Q: What are the two sequences?

A: The target, an isochorismatase-like domain-containing protein from Pseudomonadota, is: MNTLSDAAECLLLVVDVQQHIAQSIPNKVIKRVVKNTNLLMRAAGILNIPIILTERNPDTLGGTELSILSLIEPKNIFSKTHFSACKNKAIANAIDTAKRSQIVLTGTEAHVSILQTATDLLLRGYTVFVVEDSICARTLENYQNALSRLSRSGAIMTCAESVIFEWVEDSENSKFRKVQSLLN

The starting binder, a nanobody numbered sequentially along its chain, is: QVQLVESGGGSVQAGGSLRLSCAASGQTGSIDFAGWFRQAPGKEREGVAALFGSSGRTYYADSVKGRFTVSLDNAKNTVYLQMNSLKPEDTALYYCAARFRSSSDDDYGPVLAYWGQGTQVTVSA

The predicted pose of the binder on its target:
Amino acid sequence: MNTLSDAAECLLLVVDVQQHIAQSIPNKVIKRVVKNTNLLMRAAGILNIPIILTERNPDTLGGTELSILSLIEPKNIFSKTHFSACKNKAIANAIDTAKRSQIVLTGTEAHVSILQTATDLLLRGYTVFVVEDSICARTLENYQNALSRLSRSGAIMTCAESVIFEWVEDSENSKFRKVQSLLN
Amino acid sequence: QVQLVESGGGSVQAGGSLRLSCAASGQTGSIDFAGWFRQAPGKEREGVAALFGSSGRTYYADSVKGRFTVSLDNAKNTVYLQMNSLKPEDTALYYCAARFRSSSDDDYGPVLAYWGQGTQVTVSA
Repeated sequence: MNTLSDAAECLLLVVDVQQHIAQSIPNKVIKRVVKNTNLLMRAAGILNIPIILTERNPDTLGGTELSILSLIEPKNIFSKTHFSACKNKAIANAIDTAKRSQIVLTGTEAHVSILQTATDLLLRGYTVFVVEDSICARTLENYQNALSRLSRSGAIMTCAESVIFEWVEDSENSKFRKVQSLLN
Repeated sequence: QVQLVESGGGSVQAGGSLRLSCAASGQTGSIDFAGWFRQAPGKEREGVAALFGSSGRTYYADSVKGRFTVSLDNAKNTVYLQMNSLKPEDTALYYCAARFRSSSDDDYGPVLAYWGQGTQVTVSA
């Protein structure tokens, strides 16, 4: 199993970063998740890594955080009612059609949609990277429990900066300076 | 060389209205995303309203829903924010952002959004 993310094999899956979910999460925590998700999405755009974004029950939980919407094409935004994104046929088909063996997960909540989506992706044979500083829960206890379960389930626990440097791979990469500028 | 220029800001009493405009110039193509963001002193920038040009789908922050309306005039390449029932909490520097769908291949990923310089809105009690 490759424990490093590869720009040629990754898909970035942004899960349920929605206004009403964000309201129930401590402000400092959700702001960091939004910032790091934005960073990953901008790096993915530079490196031509596909992005899929999900919304759970957006009529009740609100739309995606607006700063993230500027970085996604609307055809890659999907609504679902299940906690696992993989239980939605359109989302599952979009992931399969991308032909990527690695999935990088960000979003909310760590112990709900992230946990169930990661579990289903692992069962389907994907290599799953869970970006610890780009997921969150309303309580620290639920967040910590989710990290433990995800790791024990075979997900690769990582952070946003590690993923970005793995995607670039080589400091002489022609896109390195553009990606590096995002980190400052 | 795409440029976005905001206008229409100013001072108004609570309960009043303002209409912000964001004019896009340069080689643009059609607007794929347009959004308004704001930053109050000592606060982080937050999203206010957004619109996808292809679907017409709109998004609003809860704090402005029902009071603000985002719209697009494709003929003028201009994005608007109609702000009604203004509150002192709406006082901020308002930025426009837009992303354009070009004829370029998506192999390089989507074009990142362009940003304007901002226009000040001040709402007095």

Q: Where does it sit?

A: Against a target helix bearing L66, S67, L69 and S70, the loop after it, and polar residues including Q19 and E55. All structures and binding effects here are computed, with none measured in a laboratory. Each round mutates the reference, the best binder so far.

Q: Round 1 is F52Y/A113I. In CDR2, F52 lies against target L69, I72, P74 and I77; in CDR3, A113 grazes target S70. What happens?

A: The pair is predicted to diminish binding. Y52 hydrogen-bonds to the target backbone but loses nonpolar contact with I72 and I77, while I113 rests on target S70. A hydroxyl may suit this greasy patch poorly.

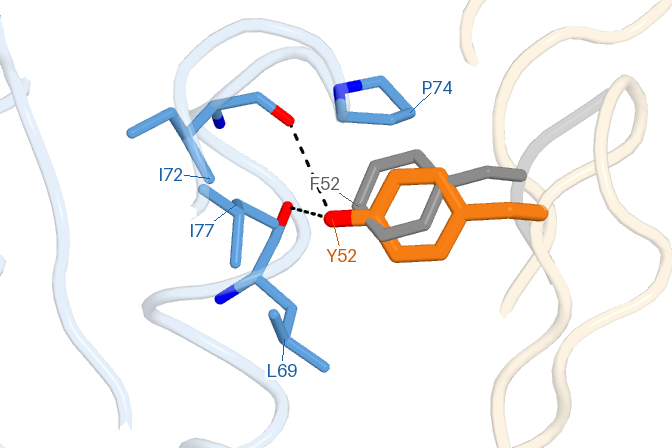
F52Y beside target L69, I72, P74 and I77, with the old side chain gray, the new orange and the target blue. Throughout, dashed lines are the polar contacts of just the one model drawn; some don't hold up in repeat predictions, and the text doesn't count them.

Q: Round 2 tries F52W/P110H, at that same patch and at a CDR3 proline skimming target G45 and L71.

A: Predicted binding diminishes sharply, and no reliable pose emerges. Either larger ring might crowd the interface, but that is conjecture.

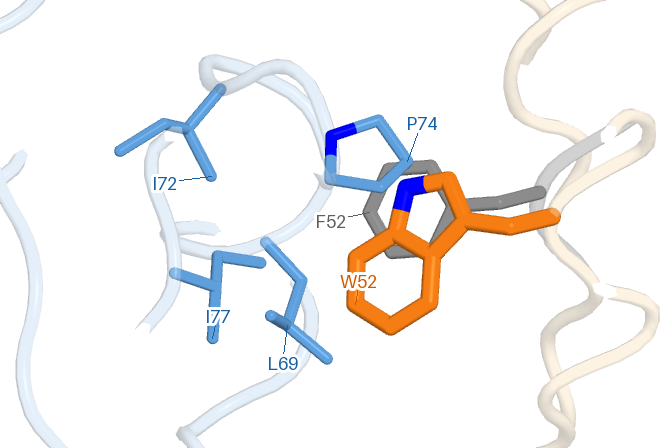
F52W with target L69, I72, P74 and I77.

Q: Round 3 is Y59I/Y108F. In CDR2, Y59 hydrogen-bonds to target E55 and contacts G63, L66 and L69; in CDR3, Y108 brushes target G45, I46 and N48.

A: This is predicted to diminish binding. The pose shifts, with F108 meeting target G45, I51, L71 and I72. I59 keeps only the leucines, so the lost hydrogen bond may matter.

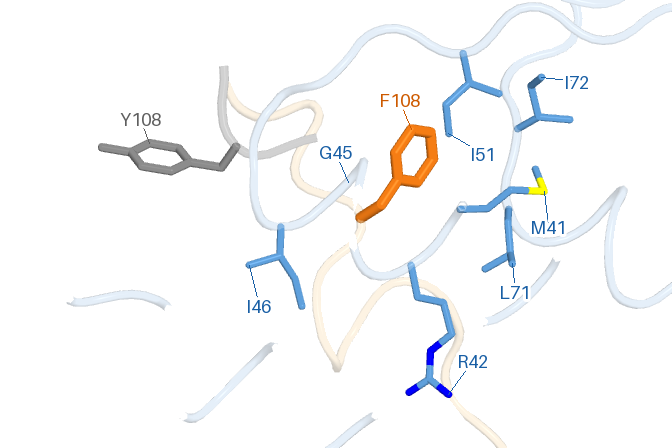
Y108F near target G45, I51, L71 and I72, with the old binder laid onto the new pose.

Q: Round 4 makes D107Y/G109P/A113P in CDR3. D107 has no steady partner, G109 grazes target G45 and N48, and A113 grazes target S70.

A: The trio is predicted to boost binding and becomes the reference. Its contacts are faint, including Y107 with target T97 and A98, and explain little. The prolines may stiffen the loop.

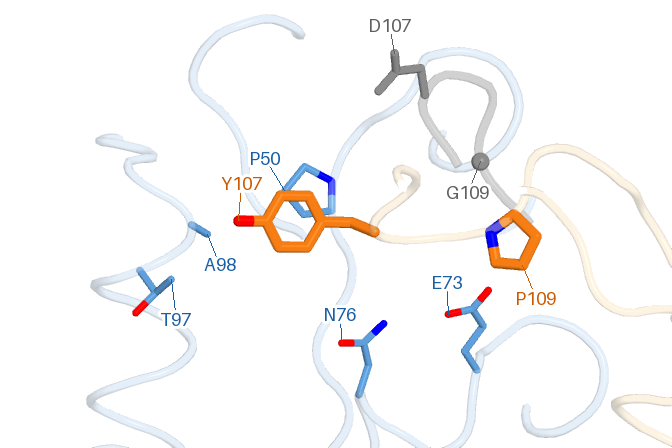
D107Y/G109P near target P50, N76, T97 and A98, with the old binder laid onto the new pose.

Q: Round 5 is Y108T/L112E in CDR3. Y108 now lacks a steady partner, and L112 leans on target R42.

A: A boost in binding is predicted, and both carry forward. T108 makes no steady contact, while E112 adds a salt bridge to target R42. Charge pairing is the likely benefit, though it is not tested alone.

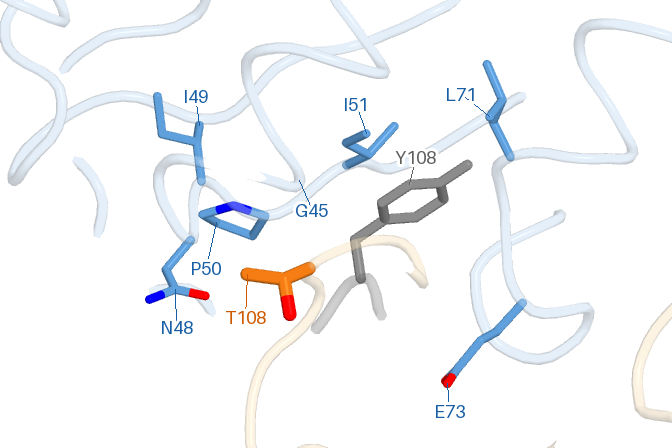
Y108T near target G45, P50, I51 and L71.

Q: What about round 6, F33L/Y107M? F33 in CDR1 covers target L69 and S70, and Y107 now touches target P50 and N76.

A: Binding is predicted to diminish greatly. M107 keeps its partners and adds target I52, but L33 loses target L69, and binder D62 loses a hydrogen bond to target Q19. Leucine may cover the helix less well than a ring.

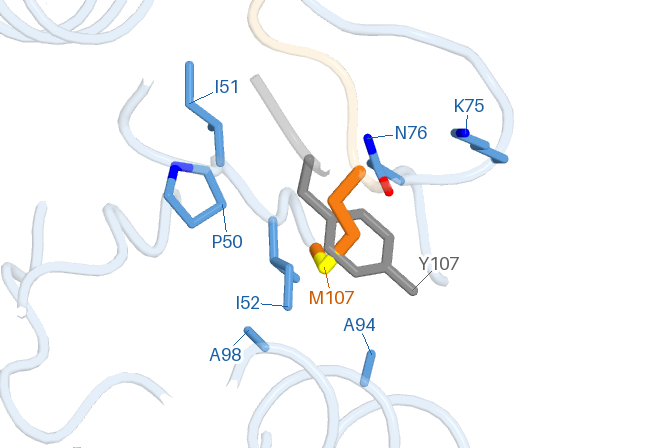
Y107M with target P50, I52 and N76.

Q: Round 7 tries R99Q/S102Y in CDR3. R99 hydrogen-bonds to the backbone of target S70 and I72; S102 skims target E73.

A: These are predicted to diminish binding. Q99 merely brushes target S70, and Y102 finds no steady partner. Backbone oxygens at a helix's end probably prefer a long, positive donor.

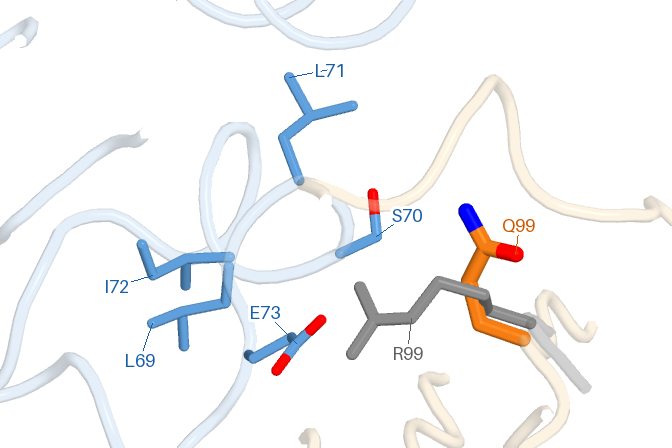
R99Q beside target S70, I72 and E73.

Q: Round 8 is R57P/S102I. R57 in CDR2 now only grazes target E55, as S102 does target E73.

A: Predicted binding diminishes. Neither replacement holds a contact. Proline may distort CDR2, and it removes a charge that complemented target E55.

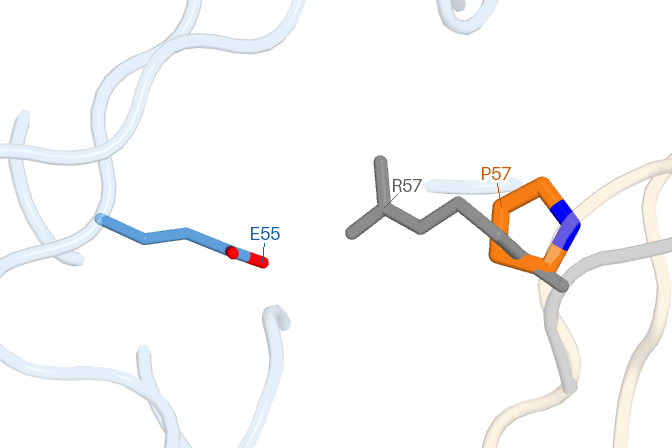
R57P near target E55.

Q: Round 9 makes S54T/P109A. S54 in CDR2 brushes target P74, and P109 rests on target G45.

A: Binding is predicted to stay about level, so the reference stands. T54 and A109 touch those same partners lightly, suggesting both positions have some latitude.

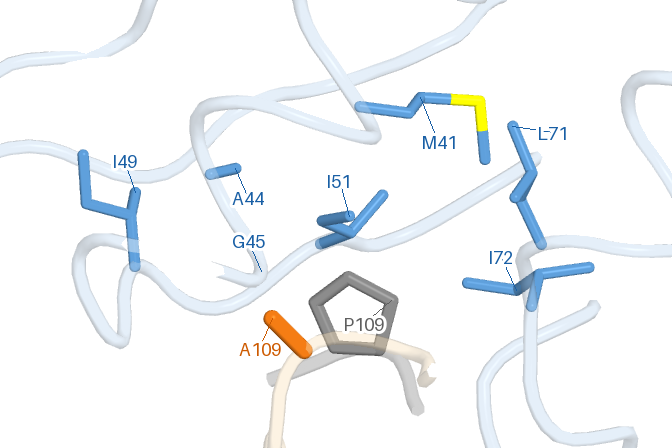
P109A near target A44, G45 and I49.

Q: Round 10 is S103P/P110A in CDR3. S103 has no steady partner; P110 now sits against target L71, I72 and E73.

A: The pair is predicted to boost binding and becomes the reference. P103 stays clear of the target and A110 keeps only target L71, but binder V111 gains a backbone hydrogen bond with that leucine. Removing P110 may let the chains align.

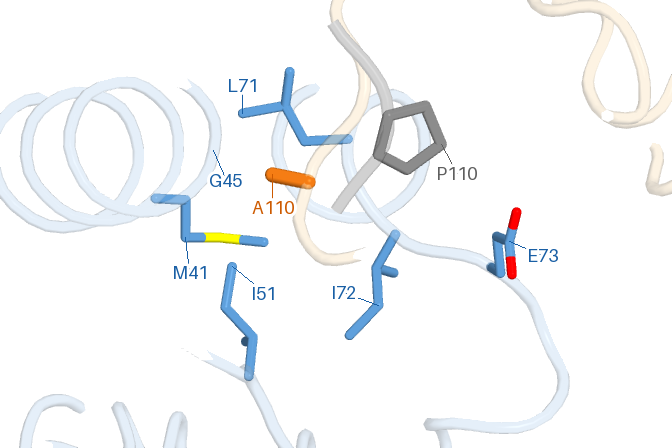
P110A with target L71, I72 and E73.

Q: Round 11 tries D32M/V111I. D32 in CDR1 lies near the like-charged target E73, and V111 makes that backbone bond.

A: The prediction is diminished binding. M32 removes the repulsion, but I111 loses the bond, and binder D106 and Y107 lose their own to the target backbone. Disturbing CDR3 may outweigh any relief.

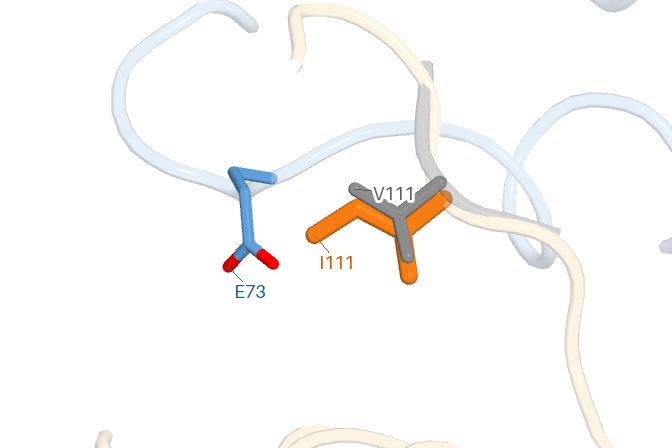
V111I near target E73.

Q: Round 12 is R99K/V111R. R99 bonds to the backbone of target S70 and I72, and V111 to that of target L71.

A: Together they are predicted to boost binding, and both are kept. The backbone bonds survive, K99 adds one to target L71, and both new residues form salt bridges with target E73. Positive charge seems to suit this acidic spot.

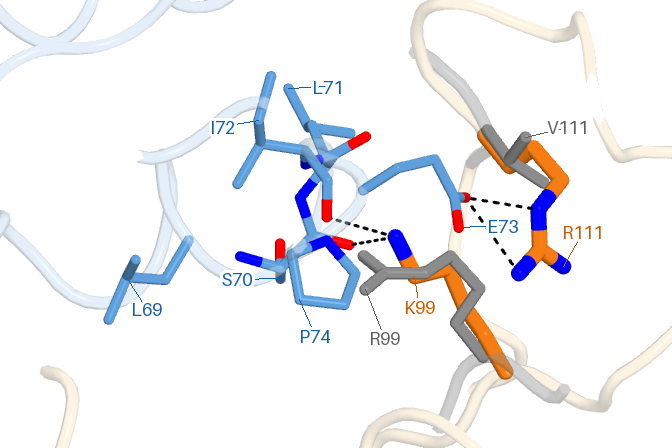
R99K/V111R with target S70, L71, I72 and E73.

Q: Round 13 makes F33Y/R111G. F33 covers target L69 and S70, while R111 holds target L71 and E73.

A: This is predicted to diminish binding. Y33 keeps its contacts, but G111 loses both the backbone bond and the salt bridge, making it the likelier cause. Binder F37 also leaves target L66 and S67.

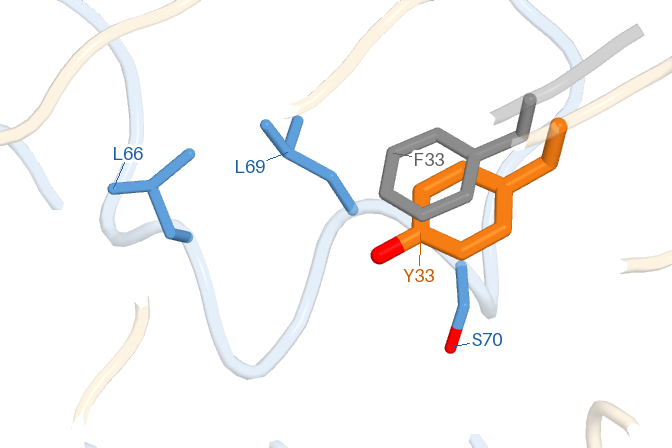
F33Y against target L66, L69 and S70.

Q: Round 14 is P109M/R111F. P109 now lies along target N48 through I51, and R111 again holds target L71 and E73.

A: Predicted binding diminishes steeply. M109 only skims target G45, F111 moves to target G45 and I46, and binder K99 loses its bonds to target L71 and I72. Hydrophobic bulk apparently displaces the polar network.

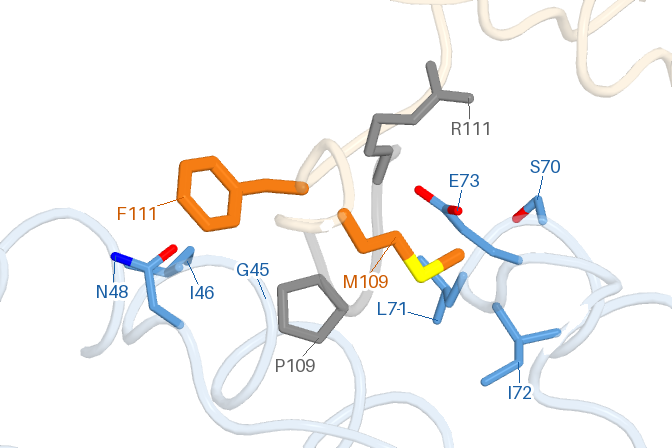
P109M/R111F near target G45, I46, L71 and E73.

Q: Round 15 tries P109G/A110G, where P109 lines that same stretch and A110 touches target L71.

A: Little change in binding is predicted, and the reference stays. G110 makes only light contacts, but binder G109 and T108 gain backbone bonds with target G45 and I51, respectively, perhaps offsetting lost packing.

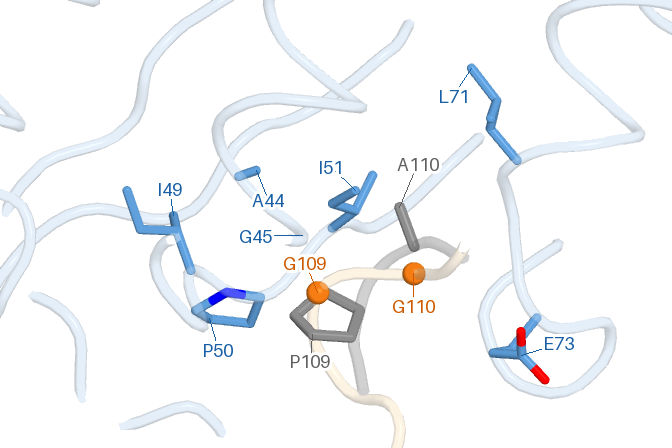
P109G/A110G near target G45, P50, I51 and L71.

Q: Round 16 is K99R/D106Y/E112P in CDR3. K99 grips target S70 through E73, D106's backbone bonds to target K75, and E112 pairs with target R42.

A: The set is predicted to diminish binding. R99 keeps only target S70 and I72, Y106 has no steady partner, and P112 trades its salt bridge for contact with target L71. Any of these polar losses could be responsible.

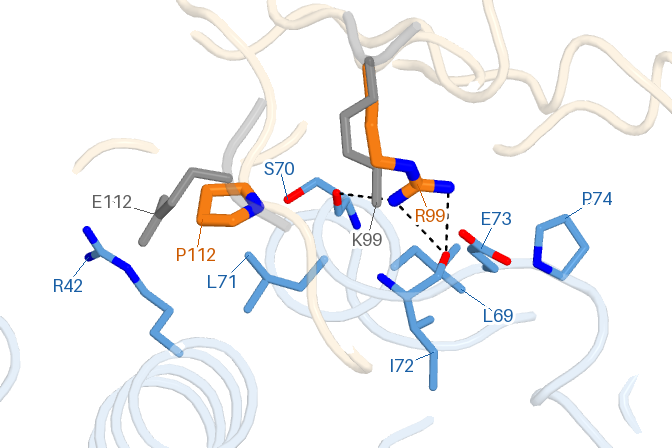
K99R/E112P with target R42, S70, L71, I72 and E73.

Q: Which design is best overall?

A: The round 12 design, which has a confidently modelled interface and is predicted to bind far better than the start: QVQLVESGGGSVQAGGSLRLSCAASGQTGSIDFAGWFRQAPGKEREGVAALFGSSGRTYYADSVKGRFTVSLDNAKNTVYLQMNSLKPEDTALYYCAAKFRSPSDDYTPAREPYWGQGTQVTVSA

It carries R99K/S103P/D107Y/Y108T/G109P/P110A/V111R/L112E/A113P, all in CDR3.

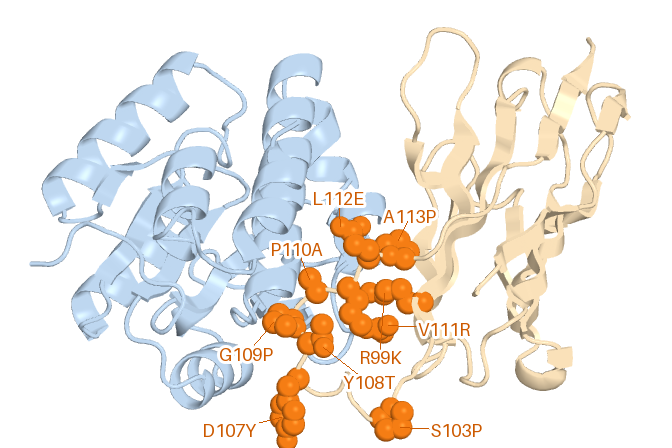
The final complex, with the target pale blue, the binder pale orange and side chains differing from the start as orange spheres.

Q: What does this target want from a binder?

A: The predictions favor keeping binder F33, F52 and Y59 around target L69, with R57 facing target E55. Framework F37, E44, Y60 and D62 also contribute contacts but were never varied. In CDR3, they favor K99 and R111 for target E73 and the adjoining backbone, E112 for target R42, and compact residues at binder positions 109 and 110.

They disfavor bulk at those two positions, larger rings at 52, leucine at 33, and giving up the charge at 99, 111 or 112. Since mutations always came in groups, each single-position preference remains an inference.